Reading an antibody interface on an Acidobacteriota DNA-binding protein

The starting design is an antibody Fv resting against a helical face of its target, a DNA-binding protein from Acidobacteriota, or possibly one domain of it. All structures and binding effects here are predictions from computer-built interfaces, not measurements.

Target: MNPAADWLKQAERDLAAASDSAANGHHEWAAFQAQQCAEKAVKALVQALHGTVLGHAITEILRGLPTSVPVPATLFDNAYELDKVYVMGCYRNEFASGWPADYFTEKTSRELFAHAKQVLEFCRSQIP

Starting design: VH: QVQLQQSGAELVKPGASVKLSCKASGYTFTKYDIYWVKQRPGQGLEWIGEIFTLSDATNFNEKFKSKATLTVDKSSSTAYMQLSSLTSEDSAVYYCTRFGQYFYWGQGTLVTVSA VL: DIQMTQSPASLSVSVGETVTITCRASENINNLLAWYQQKQGKSPQLLVYAASKLADGVPSRFSGSGSGTQYSLKINSLQSEDFGSYYCQHYYDYPWTFGGGTKLEIK

Computed backbone of the complex, before any changes:
């Protein structure tokens, strides 16, 4: 059993699903699936480094990596944009009603997809 | 050395299918994605789609989604592209490419669709 | 789809000259851009990735630059082996697309 590989497989499937969702005009699902891809990718990396991950904030997980892992500054920017998707979901569920699709556009979902792909590629590059 | 060795030229009739292969060597196959590119004379380069070699998940250019099927065989480190319902518009050189830190290209496979 | 507008389409120049080829993306591609050289009858060969990083084994007379939507490939002191076709490609989001190409010919 290779837990890091299992997380990476799920991350890849989430990214492909994000592409399909965006192509069908479901930009809120594309955004969520992009965020899930990146979250699972950083979990895979932490798992490969024998760490433990709690929570969903990709930026916090990246900050917790050993300094020997050369995380580019731009990757934190990518992670920050993806973390906003999770925060919006939490806010919407607790304090507001409304259709999540109203908050996501084709442009937004394409940007989040690109951010997620960058996080995935970085994490794969760091896993032996 | 990273190498992508593609199958030989194909001469096929309209309406048939063809399956092209791309054998990878010199690296861990499941660590990098494979994508495919079409080149017709005078028409430039078109991205067909990619396959994640670890999970088998695929992403396509919508133009090719009904034309191409992408698969991998991890045990032989080989990627495949099947092209269906061939027409003269499918006559081209097809490349496989490893996506990653560097982009490595196969030598290309010429497909000629002729009645 | 992100469109890549590459110019010029062809260029006739002499050995020793300096050449600049440009690519404009229809939207920001965050430096996720590659440059390729393709000689007649051969597959494309990577020259530059990430807009400005030179691939291994590529002579230092090649350089890439740019950001956002505007990118360039520069060839200093053109050599006889540099003639052929050049393409840019973004790999930012799907579909990935190529520029229309630049044919570089000896004068």
């Amino acid at each position: 059993m290779n837990p890091a590989a299992d997380w990476l497989k799920q991350a890849e499937r989430d990214l492909a699903a994000a592409s399909d969702s965006a192509a069908n005009g479901h930009h809120e699902w594309a955004a969520f699936q992009a965020q899930q891809c990146a979250e699972k990718a950083v979990k895979a990396l932490v798992q490969a480094l024998h760490g433990t991950v709690l929570g969903h904030a990709i930026t916090e997980i990246l900050r917790g990596l050993p300094t020997s892992v050369p995380v580019p500054a731009t990757l934190f920017d990518n992670a920050y944009e993806l973390d906003k998707v999770y925060v919006m979901g939490c806010y919407r569920n607790e304090f507001a009603s409304g259709w999540p699709a109203d908050y996501f556009t084709e442009k937004t979902s394409r940007e989040l997809f690109a951010h997620a792909k960058q996080v995935l590629e970085f994490c794969r590059s760091q896993i032996p | 050395q990273v190498q992508l060795q593609q199958s030989g030229a194909e001469l096929v009739k309209p309406g048939a299918s063809v399956k092209l292969s791309c054998k990878a060597s010199g690296y861990t196959f499941t660590k990098y994605d494979i994508y495919w590119v079409k080149q017709r004379p005078g028409q430039g380069l078109e991205w067909i789609g990619e396959i994640f070699t670890l999970s088998d998940a695929t992403n396509f250019n919508e133009k090719f989604k009904s034309k191409a099927t992408l698969t991998v065989d991890k045990s032989s480190s080989t990627a495949y592209m099947q092209l269906s319902s061939l027409t003269s518009e499918d006559s081209a050189v097809y490349y496989c490419t490893r996506f990653g830190q560097y982009f490595y290209w196969g030598q290309g496979t010429l497909v000629t669709v002729s009645a | 789809d992100i469109q890549m507008t590459q110019s010029p389409a062809s260029l006739s120049v002499s050995v020793g000259e300096t050449v600049t080829i440009t690519c404009r993306a229809s939207e920001n591609i965050n430096n996720l851009l590659a440059w390729y050289q393709q000689k007649q009858g051969k597959s494309p060969q990577l020259l530059v990735y990430a807009a400005s990083k030179l691939a291994d084994g590529v002579p230092s007379r090649f350089s890439g630059s740019g950001s956002g939507t505007q990118y360039s490939l520069k060839i200093n002191s053109l050599q006889s082996e540099d003639f052929g076709s050049y393409y840019c490609q973004h790999y930012y989001d799907y579909p990935w697309t190529f520029g229309g190409g630049t044919k570089l010919e000896i004068k």

Numbering runs sequentially along each chain. The heavy chain's CDR-H2 loop lies against target Leu8, Lys9, Glu12, Arg13 and Ala16, while the light chain's CDR-L3 meets target Arg110, Phe113, Ala114 and Lys117. Both chains converge on that lysine, which forms salt bridges with heavy Asp33 and Glu50. Each variant is built on and compared with the best design so far, the incumbent.

What happens with heavy p.Phe99Leu in CDR-H3 and light p.Leu32Tyr in CDR-L1?

Prediction: The modelled interface deteriorates sharply. In the incumbent, heavy Phe99 lies against target Lys117 and Glu121, and light Leu32 against target Gln118. The variant has no reliable placement on the target, so neither the lost ring nor the added one can be singled out.

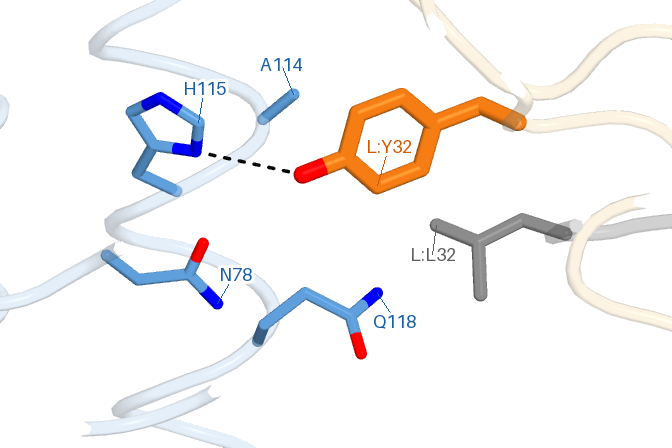
Light p.Leu32Tyr near target Ala114, His115 and Gln118, with the old side chain in gray, the new one in orange and target residues in blue. Throughout, dashed lines are the polar contacts of just the one model drawn; only those that persist from model to model count as bonds in the text.

How does heavy p.Ser55Arg in CDR-H2 fare alongside light p.Asp93Ser in CDR-L3?

Prediction: The modelled interface suffers a large deterioration, and the pose becomes uncertain. Heavy Ser55 hydrogen-bonds to target Glu12 through both backbone and side chain, and light Asp93 pairs with target Arg110. The changes remove a hydroxyl and a negative charge, and either loss could matter.

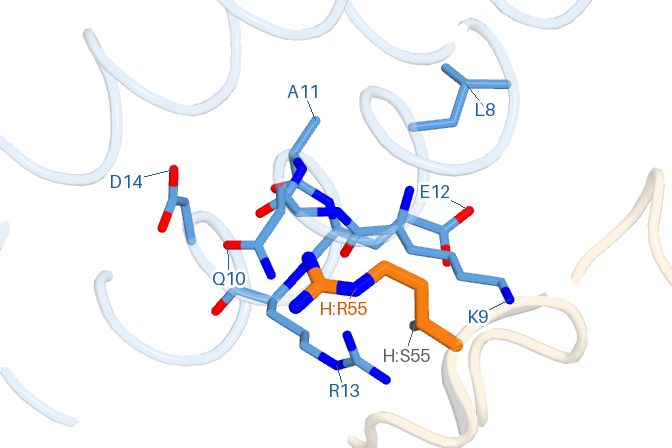
Heavy p.Ser55Arg laid onto the incumbent's pose, near target Lys9, Glu12 and Arg13.

What does heavy p.Asn59Asp do in CDR-H2?

Prediction: The modelled interface is essentially unchanged. The asparagine rests on target Ala16, whereas the similarly sized aspartate hydrogen-bonds to target Ser19. One modest contact appears to replace another, and the incumbent stays.

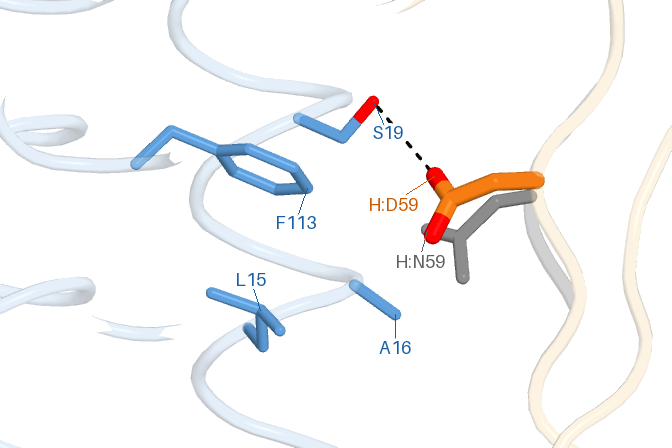
Heavy p.Asn59Asp near target Leu15, Ala16, Ser19 and Phe113.

And heavy p.Phe52His, in the same loop?

Prediction: This change alone makes the modelled interface deteriorate severely. The phenylalanine lies against target Glu12, but with histidine no dependable pose emerges. Histidine is smaller and more polar, which suggests that the site needs a broad nonpolar face and that a ring alone is not enough.

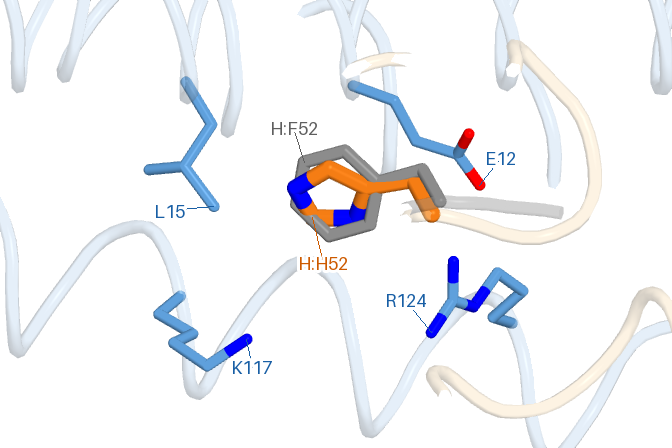
Heavy p.Phe52His near target Glu12, Leu15, Lys117 and Arg124.

What follows from heavy p.Phe99Ile on its own?

Prediction: The modelled interface deteriorates. Phenylalanine reaches target Lys117 and Glu121, while isoleucine keeps no consistent contact with the target. It is still hydrophobic, but probably too short and branched to cover those side chains.

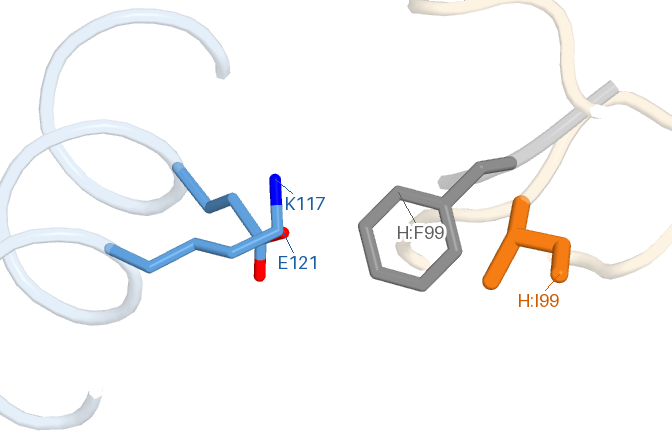
Heavy p.Phe99Ile near target Lys117 and Glu121.

What about heavy p.Phe99Glu at that position?

Prediction: The modelled interface holds about level, and the incumbent stays. Glutamate replaces the ring's packing with a salt bridge to target Lys117, but also sits near the like charge of target Glu121. Heavy Lys31 gains a backbone hydrogen bond to target Arg124. Gains and costs may cancel, and it seems this position can engage the lysine through either packing or charge.

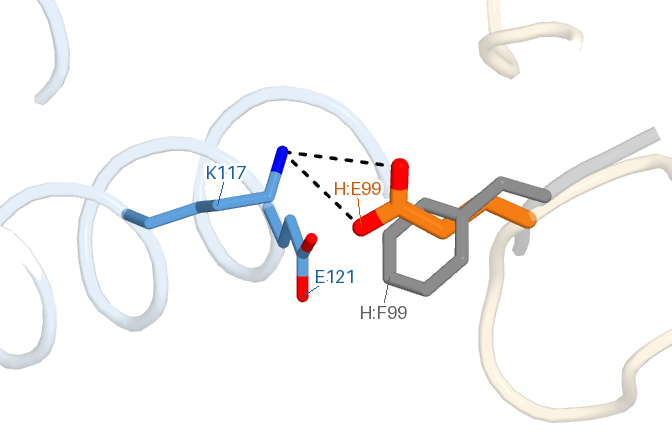
Heavy p.Phe99Glu near target Lys117 and Glu121.

How do light p.Tyr92Phe and p.Asp93Phe, neighbours in CDR-L3, play out?

Prediction: The modelled interface improves greatly, and this variant becomes the incumbent. Light Tyr92 rests on target Ala114, and its replacement reaches target Arg110 and Glu111 as well. Light position 93 gives up its salt bridge to target Arg110 and settles against target Ser19, Ala22, Arg110 and Phe113.

Long charged side chains have nonpolar stems on which a ring can lie. Covering these and the neighbouring residues plausibly outweighs the salt bridge, though the credit belongs to the pair of changes.

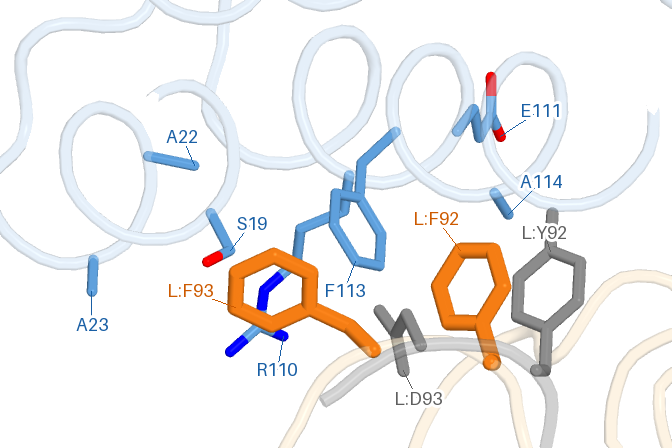
Light p.Tyr92Phe and p.Asp93Phe near target Ser19, Ala22, Arg110, Glu111, Phe113 and Ala114.

What comes of heavy p.Lys31Glu in CDR-H1 together with heavy p.Phe52Arg?

Prediction: A steep deterioration of the modelled interface follows, with no trustworthy pose. In the incumbent, heavy Lys31 lies against target Ser125 and heavy Phe52 against target Glu12. Arginine could in principle pair with that glutamate, but target Lys117 and Arg124 are also nearby. The result fits a need for a nonpolar ring, although the charge reversal at heavy position 31 may contribute.

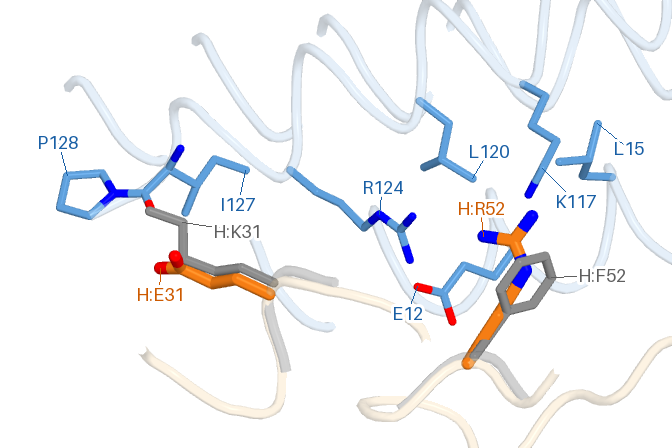
Heavy p.Lys31Glu and p.Phe52Arg laid onto the incumbent's pose, near target Glu12, Lys117, Arg124, Ile127 and Pro128.

Suppose heavy p.Lys31Glu comes with light p.Tyr94Arg in CDR-L3?

Prediction: The modelled interface deteriorates heavily, and its geometry is uncertain. Besides altering the heavy-chain contact with target Ser125, this variant removes a light-chain ring that rests on target Ser19 and Phe113. Arginine might sit poorly so close to target Lys117. Since heavy Glu31 never appears alone, its share of the damage is unknown.

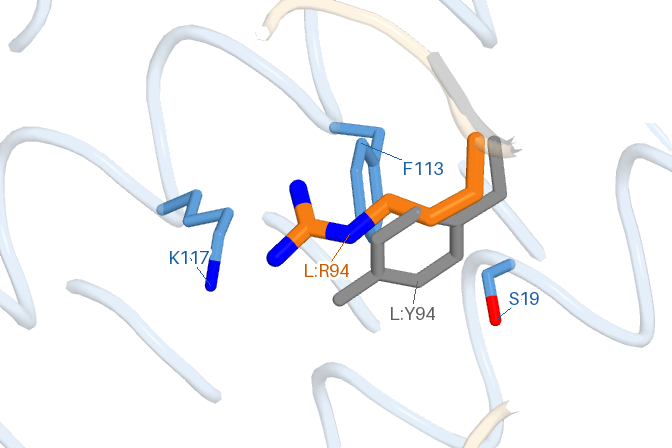
Light p.Tyr94Arg laid onto the incumbent's pose, near target Ser19, Phe113 and Lys117.

Where do heavy p.Leu54Trp in CDR-H2 and light p.Glu27Gln in CDR-L1 lead?

Prediction: They lead to a major deterioration of the modelled interface. Heavy Leu54 fits against target Leu8 and Lys9, and light Glu27 forms a salt bridge with target Arg110. Tryptophan may be too bulky, and glutamine lacks the charge, but without a settled pose both explanations remain conjecture.

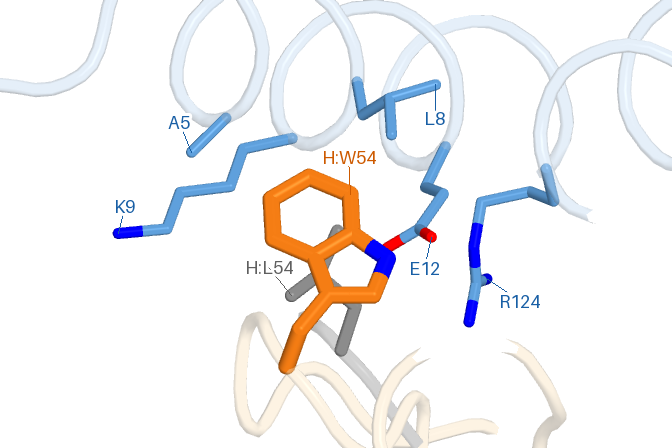
Heavy p.Leu54Trp near target Ala5, Leu8, Lys9, Glu12 and Arg124.

What is the effect of heavy p.Phe103Ile in CDR-H3?

Prediction: The modelled interface improves, so the change is carried forward. Neither side chain makes lasting contact with the target, and the only new feature is heavy framework Lys74 approaching the like charge of target Lys9. The contacts do not explain the gain. An indirect effect on the loop's shape is possible.

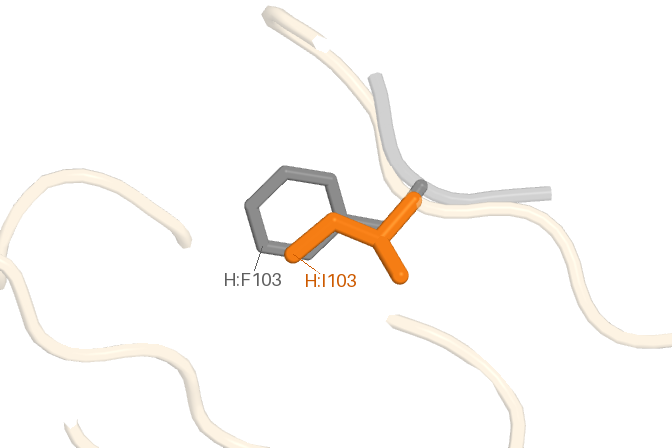
Heavy p.Phe103Ile, with no target residue close enough to be drawn.

How does the design respond to heavy p.Ala57Val in CDR-H2 with light p.Trp96Tyr in CDR-L3?

Prediction: The modelled interface improves, and both changes enter the incumbent. Heavy Ala57 only grazes target Ala16, and valine brushes target Arg13 as well. Light Trp96 lies against target Lys117, whereas tyrosine hydrogen-bonds to it. Elsewhere, heavy Phe52 gains packing on that lysine, and heavy Lys31 on target Ser125. A hydroxyl suits the lysine's charged tip and may explain some of the gain, but neither change is tested separately.

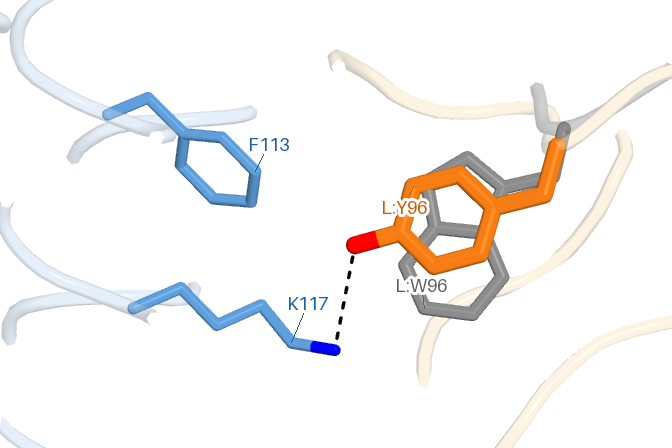
Light p.Trp96Tyr near target Phe113 and Lys117.

What if heavy p.Phe52Ala is combined with light p.Tyr96His?

Prediction: The modelled interface deteriorates substantially. Heavy Phe52 covers target Glu12 and Lys117, while alanine only skims target Glu12 and Arg124. Light His96 hardly reaches target Lys117, and the hydrogen bond is gone.

The antibody shifts, bringing heavy Leu54 onto target Ala5 and heavy Val57 onto target Lys9 and Glu12. Heavy Glu50 loses its salt bridge to target Lys117, and heavy Lys31 its hydrogen bond to the backbone of target Ile127. Loosening the hold on target Lys117 from several sides probably costs more than the new contacts repay.

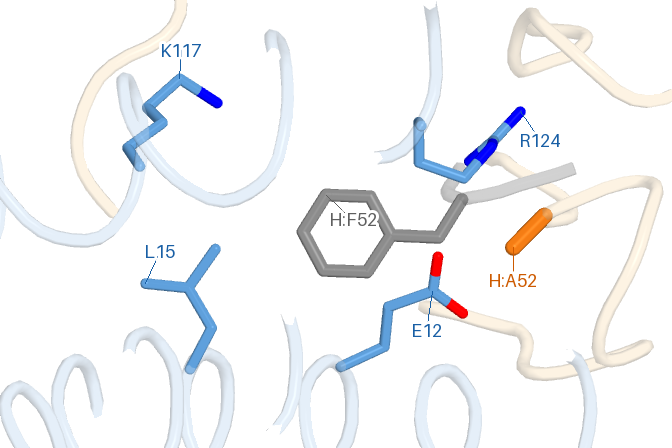
Heavy p.Phe52Ala near target Glu12, Leu15, Lys117 and Arg124.

What results from heavy p.Tyr32Phe in CDR-H1 with heavy p.Ser55Arg?

Prediction: The modelled interface deteriorates by a wide margin. Heavy Tyr32 rests on target Ser125, but phenylalanine makes only glancing contact with target Arg124 and Ser125. Heavy Arg55 still lies against target Lys9, yet loses serine's hydrogen bonds to target Glu12 and approaches the positive charge of target Arg13. Heavy Phe52 also slips off target Lys117. Both variants with heavy Arg55 fare badly, which suggests a preference for serine, though each carries another change.

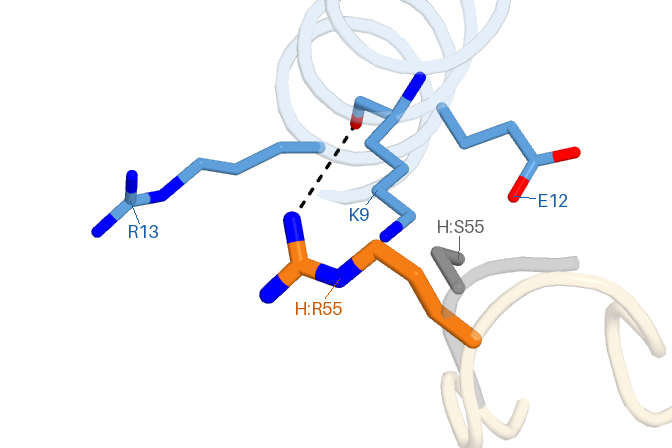
Heavy p.Ser55Arg near target Lys9, Glu12 and Arg13.

The best design overall carries heavy p.Ala57Val and p.Phe103Ile with light p.Tyr92Phe, p.Asp93Phe and p.Trp96Tyr. Its modelled interface is confidently placed and greatly improved over the start.

Final design: VH: QVQLQQSGAELVKPGASVKLSCKASGYTFTKYDIYWVKQRPGQGLEWIGEIFTLSDVTNFNEKFKSKATLTVDKSSSTAYMQLSSLTSEDSAVYYCTRFGQYIYWGQGTLVTVSA VL: DIQMTQSPASLSVSVGETVTITCRASENINNLLAWYQQKQGKSPQLLVYAASKLADGVPSRFSGSGSGTQYSLKINSLQSEDFGSYYCQHYFFYPYTFGGGTKLEIK

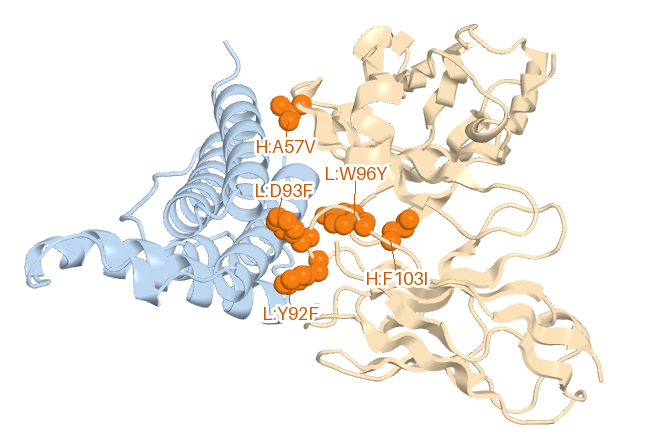
The whole final complex, with the target in pale blue, the binder in pale orange and side chains that differ from the start as orange spheres.

For this target, the predictions favor aromatic cover of the patch formed by its Ser19, Ala22, Arg110, Glu111, Phe113 and Ala114. Light Phe92, Phe93 and Tyr94 provide it, while light Glu27 keeps a salt bridge to target Arg110. Target Lys117 is best surrounded with mixed chemistry: a negative charge from heavy Glu50, a hydroxyl from light Tyr96 and a nonpolar ring from heavy Phe52. Around target Leu8, Lys9 and Glu12, the favored designs keep heavy Leu54 for packing and the small heavy Ser55 for hydrogen bonds. Heavy position 99 accepts phenylalanine or glutamate, and heavy position 103 does better with isoleucine despite making no steady contact.

The clearest changes to avoid are histidine at heavy position 52 and isoleucine at heavy position 99, each of which worsens the modelled interface alone. On evidence from paired changes only, the predictions also discourage alanine at heavy position 52, glutamate at heavy position 31, and arginine at heavy positions 52 and 55 or light position 94, all three of which lie near positive charges on the target.